The target is the bacterial CRISPR-associated endoribonuclease Cas2.

Target sequence: MKPNSWRTMWVVAMFDLPVQTKAARQRYARFRKLLLENGFGQLQYSVYIRHCSSFARAQALVERIGPCAPKDGHVLFFFLTDKQYGMTREFFGPKTAHLRPKIPAQIELF

Starting minibinder sequence: NEDEETAESMLRFARSLKKREKELVANAASEEERRRLEQKYGNMLETLFPFFQGVTGDPAKIAEFERIMQ

Co-folded model of the target and the binder:
Amino acid sequence: MKPNSWRTMWVVAMFDLPVQTKAARQRYARFRKLLLENGFGQLQYSVYIRHCSSFARAQALVERIGPCAPKDGHVLFFFLTDKQYGMTREFFGPKTAHLRPKIPAQIELF
Amino acid sequence: NEDEETAESMLRFARSLKKREKELVANAASEEERRRLEQKYGNMLETLFPFFQGVTGDPAKIAEFERIMQ
Repeated sequence: MKPNSWRTMWVVAMFDLPVQTKAARQRYARFRKLLLENGFGQLQYSVYIRHCSSFARAQALVERIGPCAPKDGHVLFFFLTDKQYGMTREFFGPKTAHLRPKIPAQIELF
Repeated sequence: NEDEETAESMLRFARSLKKREKELVANAASEEERRRLEQKYGNMLETLFPFFQGVTGDPAKIAEFERIMQ
């Protein structure tokens, strides 16, 4: 079932990319910079997240950025509804509490 | 459905991470390098798992993810 296009969405990028050569490290750095320039925040090494005001915007973002991912590694983009995102906060334990994403105060979790 | 497809994508990614970890650990030049690799991939899986639990409540899928992490 396709989410409503007006629904707010979180986008998560998680990747495992080669860094053994100078060229690979440059591709890694370029992709990381691209994510940051497009409003992603780093959760930890190679894990980035961004809030989007709609599913349509989240899809467009991934369609624009995804092709820029280095092809010599593994990249996952996935979407979370506000409800799913809110639920995941309860699963971050003491070791990962510093990785817990901030929930905007005005967004209700359903 | 979209949640089912997302969960399957996450499982495939988790399996690829564990496979990559095992390959790199098998070729590690030192105990220190092995420990760093295990920590890196363990942290990635531990970060992904809460999101996975937010996408699916299926006990079978959760158990499978847990097996991958072990």

The structures and outcomes described here are computed predictions, and none has been verified by experiment.

The E2I+L17H variant's predicted binding underperforms the starting design, which remains the running best. Isoleucine lies against target P3, as the glutamate does. Further along the binder's first helix, histidine keeps the leucine's contact with target D16 and adds a hydrogen bond to it. These contacts don't explain the loss.

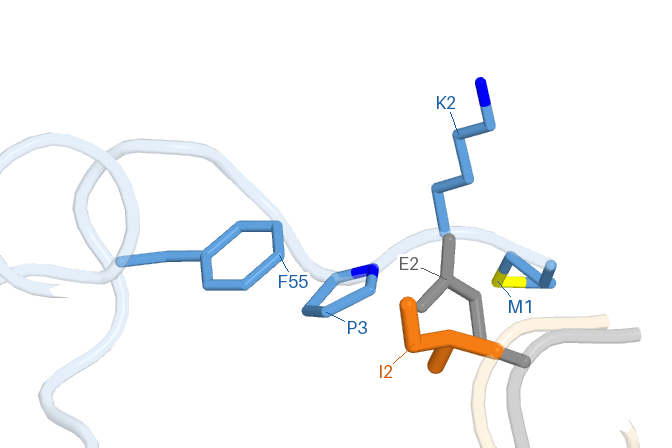
E2I, with the old side chain in gray, the new one in orange, and target M1, K2, P3 and F55 in blue. Each close-up shows one of several predicted models, with close polar atoms joined by dashes; a bond that most other predictions lack is treated as absent in the text.

The S9A+G54A variant looks like a better binder in the model and becomes the running best. Binder position 9 only grazes target L76 with either residue. On the second helix, A54 rests a methyl group against target Q84, which the glycine hardly reaches. Alanine also favors helix more than serine or glycine does, so either replacement could contribute.

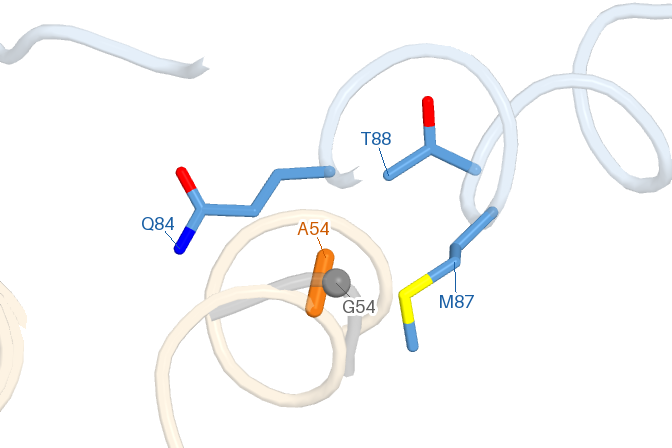
G54A beside target Q84, M87 and T88.

The computed outcome of F13W+K40E for engagement of the target is a large loss. Binder F13 sits among target M14, F15, H74, V75 and L76, and the bulkier tryptophan keeps all but V75. K40E gives up a salt bridge to target D16 and brings a like charge near it. Poorer ring fit and repulsion are both plausible causes.

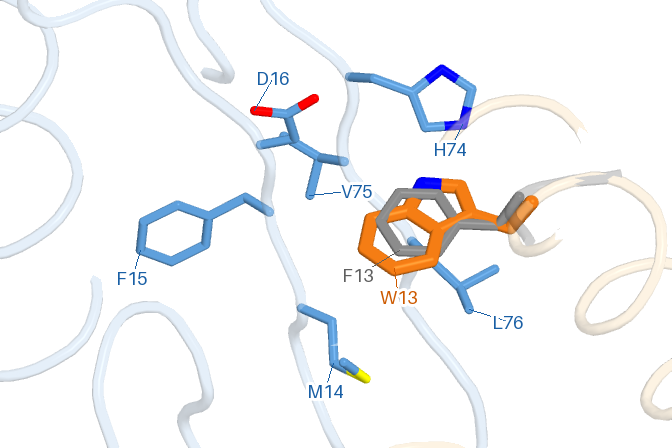
F13W among target M14, F15, D16, H74, V75 and L76.

If you make F13A+F51Y in this binder, predicted binding goes down sharply. The model cannot place the variant reliably, so we have only the old contacts to reason from. Alanine removes the ring at position 13, while tyrosine adds a hydroxyl where binder F51 meets target L43, F78, L80, T88 and F92. Leaving a cavity and burying a polar group could each be costly.

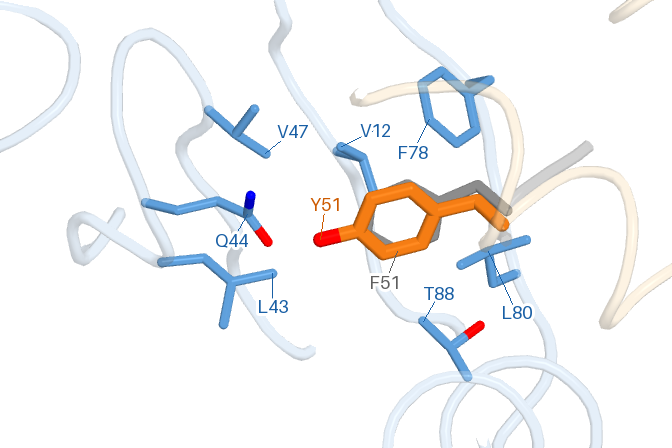
F51Y with target V12, L43, Q44, V47, F78, L80 and T88.

The M10W+F51M variant is expected to bind far less avidly than the running best. Tryptophan preserves binder position 10's contact with target F78. Methionine at 51 holds on to target L80 and T88 but loses L43, F78 and F92, and binder D3 loses its hydrogen bond to target Q84. I suspect methionine underfills the hydrophobic patch, though the tryptophan may share the blame.

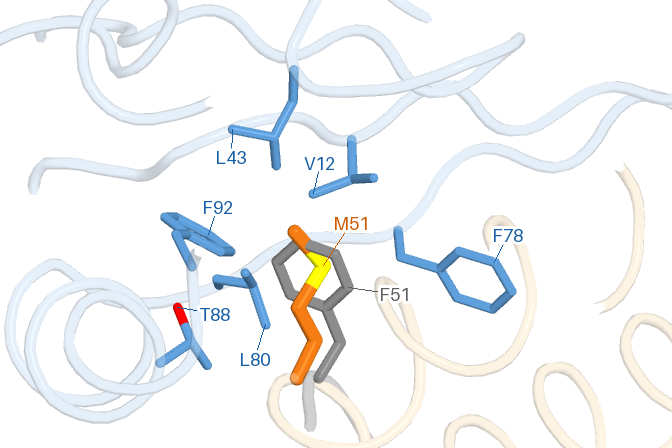
F51M with target V12, L43, F78, L80, T88 and F92.

The T47H+V55Y variant's modelled binding falls far short of the running best. Histidine still touches target Q44 and F92 but lacks the threonine's hydrogen bond to Q44. Tyrosine reaches further than valine, meeting target F78 and L80 and hydrogen bonding to the F79 backbone. Meanwhile binder D3, K40 and F51 lose their links to target Q84, D16 and L43, respectively, so the larger side chains may fit only at the expense of existing interactions.

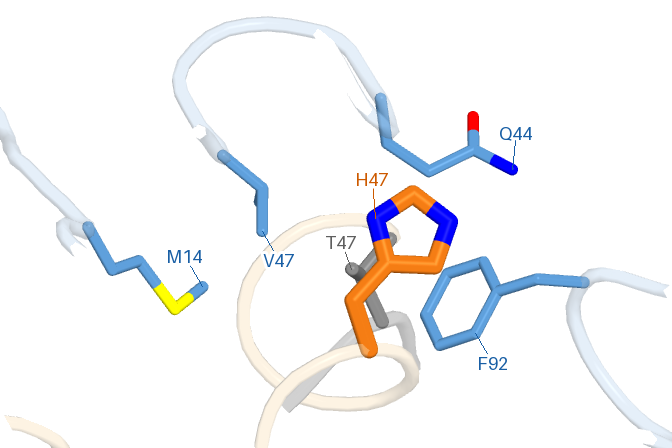
T47H near target M14, Q44, V47 and F92.

The R20F+A54L variant looks like a much worse binder than the running best in the prediction. Phenylalanine trades the arginine's marginal contact with target D16 for packing against H74. Leucine reaches target M87, T88 and F91 and makes a backbone hydrogen bond with Q84, but binder F51 loses target L43. The added bulk may nudge F51 out of place, though the contacts hardly account for so large a drop.

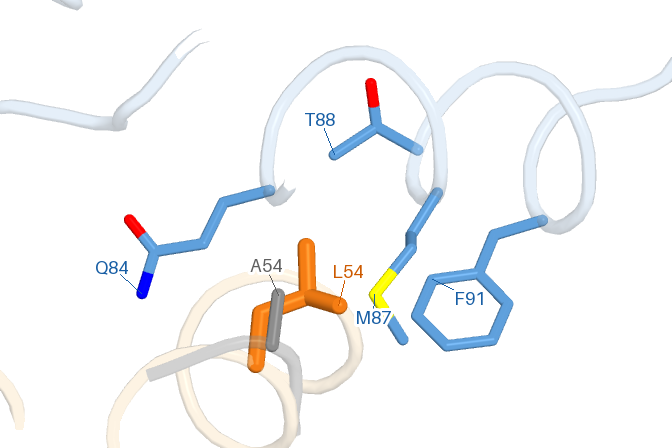
A54L beside target Q84, M87, T88 and F91.

For F13I+A54L, the predicted outcome is a large loss of engagement. No trustworthy pose emerges for the complex. Isoleucine is hydrophobic, but its short, branched shape probably cannot cover the target surface around M14 and L76 as a flat ring does. A54L also appears in the previous loss, so I can't assign this one to position 13 alone.

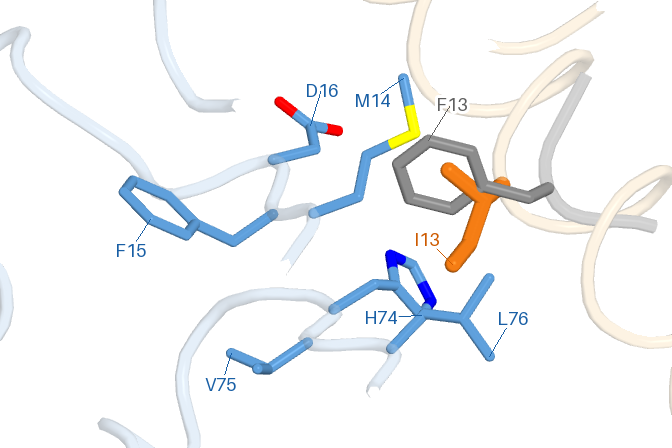
F13I among target M14, F15, D16, H74, V75 and L76.

If you make L17N+R20N, computed binding stays about where it is, and the running best is kept. Binder N17 largely withdraws from target D16, while N20 gains a hydrogen bond to it. Binder K40 loses its salt bridge to that aspartate, and binder F13 loses target V75. One polar partner for target D16 may be standing in for another.

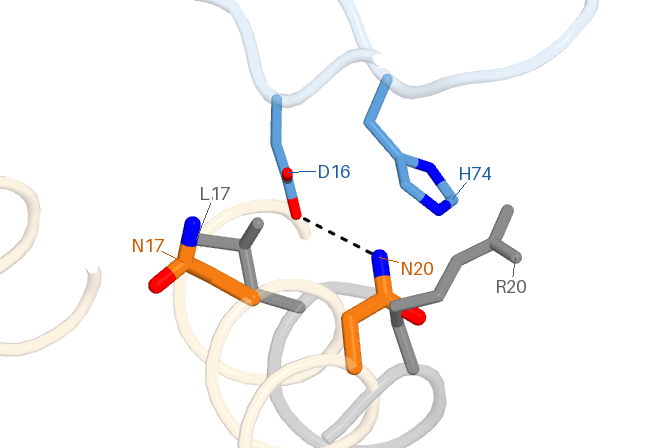
L17N+R20N near target D16 and H74.

The A9S+Y41K variant is predicted to bind about as well as the running best and is not carried forward. Lysine exchanges the tyrosine's hydrogen bond and packing at target D16 for a salt bridge, while binder K40 shifts from D16 to target Y45. The restored serine only brushes target L76. Its apparent harmlessness hints that G54A supplies the earlier gain, although Y41K could be masking an effect.

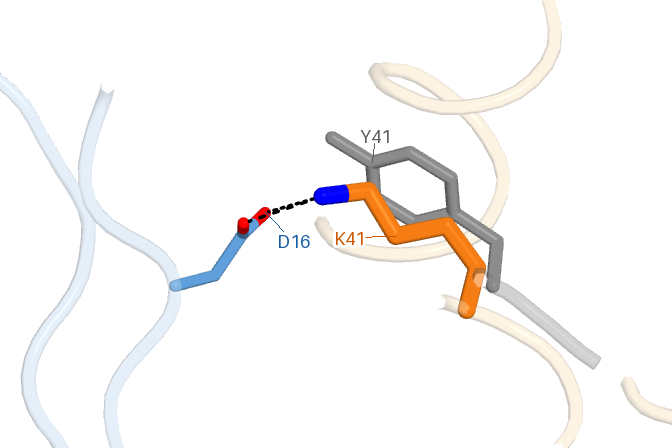
Y41K beside target D16.

The L17A+R20Q variant's predicted binding parallels the running best, which stays unchanged. Both new side chains only skim target D16, and again binder K40 loses its salt bridge and binder F13 loses target V75. With no new bond to compensate, this suggests that neither that salt bridge nor the packing of binder L17 is essential.

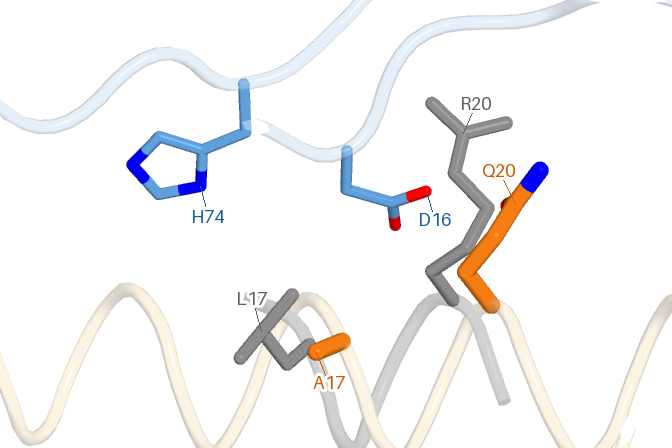
L17A+R20Q near target D16 and H74.

The M10Q+F51Q variant looks like a far worse binder than the running best in the model. It has no dependable docked position. Both original side chains lie against target F78, and binder F51 also covers the surrounding nonpolar patch. Glutamine amides would presumably have to shed water there with few hydrogen bonds in return.

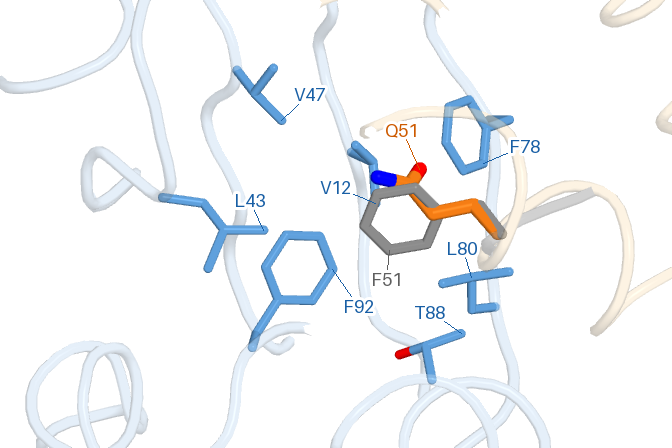
F51Q overlaid on the running best's pose, with target V12, L43, V47, F78, L80, T88 and F92.

The computed outcome of E2W+P50R is an improvement, and this variant becomes the running best. In the preceding running best, binder E2 packs only against target F55, whereas tryptophan spreads across target K2, P3, F55 and F79. Arginine keeps the proline's contact with target F91 but not F92, and binder K40's salt bridge to target D16 goes. The broader aromatic contact may help, as may removing a proline from the second helix.

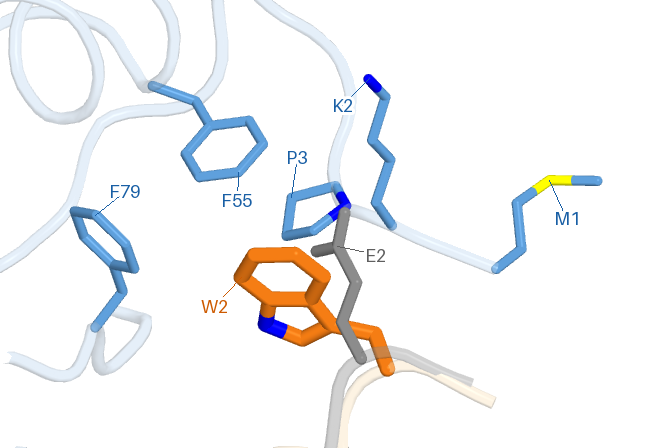
E2W with target M1, K2, P3, F55 and F79.

The R20K+V55F variant is expected to bind about as well as the new running best, and neither replacement is kept. Lysine stays at the fringe of target D16. The binder's new phenylalanine settles against target L80, while binder D3 switches its hydrogen bond from target Q84 to the M1 backbone. An aromatic ring thus seems tolerable at binder position 55, which points to the histidine or the tyrosine hydroxyl in the T47H+V55Y loss, though the backgrounds differ.

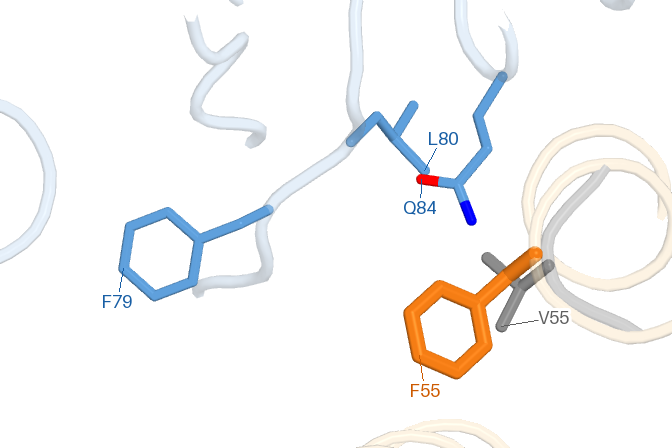
V55F beside target F79, L80 and Q84.

If you make L24M+E46D, predicted binding stays put, and so does the running best. Methionine, like leucine, scarcely reaches target Q20. The shorter aspartate gives up the glutamate's contact with target F91, and binder R20 picks up a salt bridge to target D16. Both replaced positions appear peripheral.

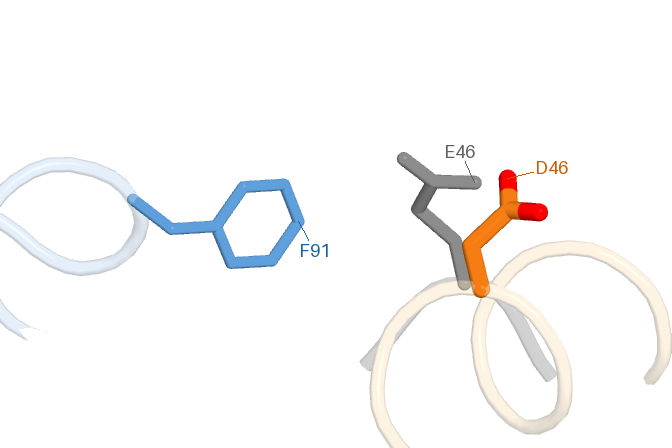
E46D near target F91.

The W2F+D3E variant is predicted to bind about as avidly as the running best and is not adopted. Phenylalanine meets target K2, P3, F55 and F79 just as tryptophan does, so the smaller ring seems sufficient. Glutamate loses the aspartate's hydrogen bond to target Q84 and only grazes target M1, with no evident net cost.

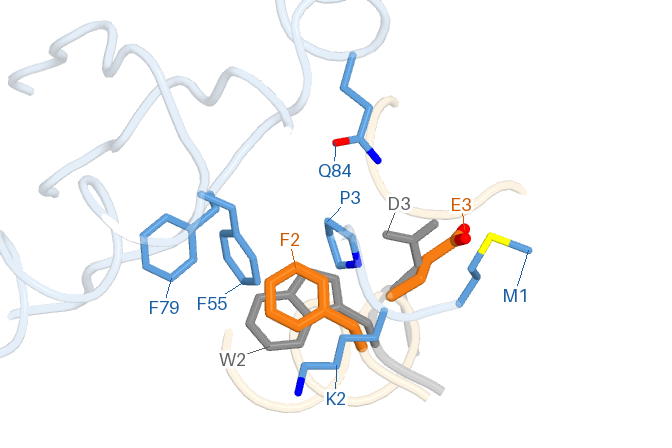
W2F+D3E with target M1, K2, P3, F55, F79 and Q84.

The best design overall carries E2W+S9A+P50R+G54A. It is predicted to bind far better than the starting design, and its interface is modelled with confidence.

Final sequence: NWDEETAEAMLRFARSLKKREKELVANAASEEERRRLEQKYGNMLETLFRFFQAVTGDPAKIAEFERIMQ

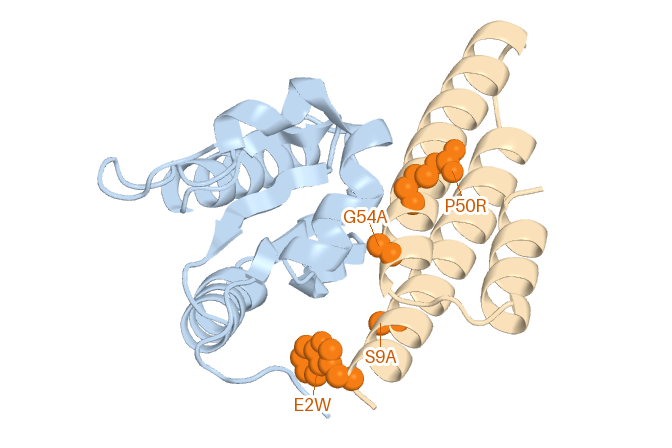
The final complex, with the target in pale blue, the binder in pale orange, and side chains that differ from the start as orange spheres.

The predictions favor a binder anchored by two phenylalanines: F13 against target M14, F15 and H74 through L76, and F51 against target V12, L43, F78, L80, T88 and F92. Every variant that replaces either does far worse, although each also carries a second replacement. Around them, binder M10 and L48 add nonpolar contact with target F78 and M14, and binder T47 hydrogen bonds to target Q44. The gains come with an aromatic ring at binder position 2 paired with arginine in place of P50, and with a small alanine at 54 paired with another at 9.

Near target D16 the predictions are permissive, accepting several neutral or positive side chains at binder positions 17, 20 and 41 and requiring no particular salt bridge. With the same caution about paired replacements, they argue against an acid at binder position 40, histidine at 47, leucine at 54, and above all any change in the size or polarity of the two anchoring rings.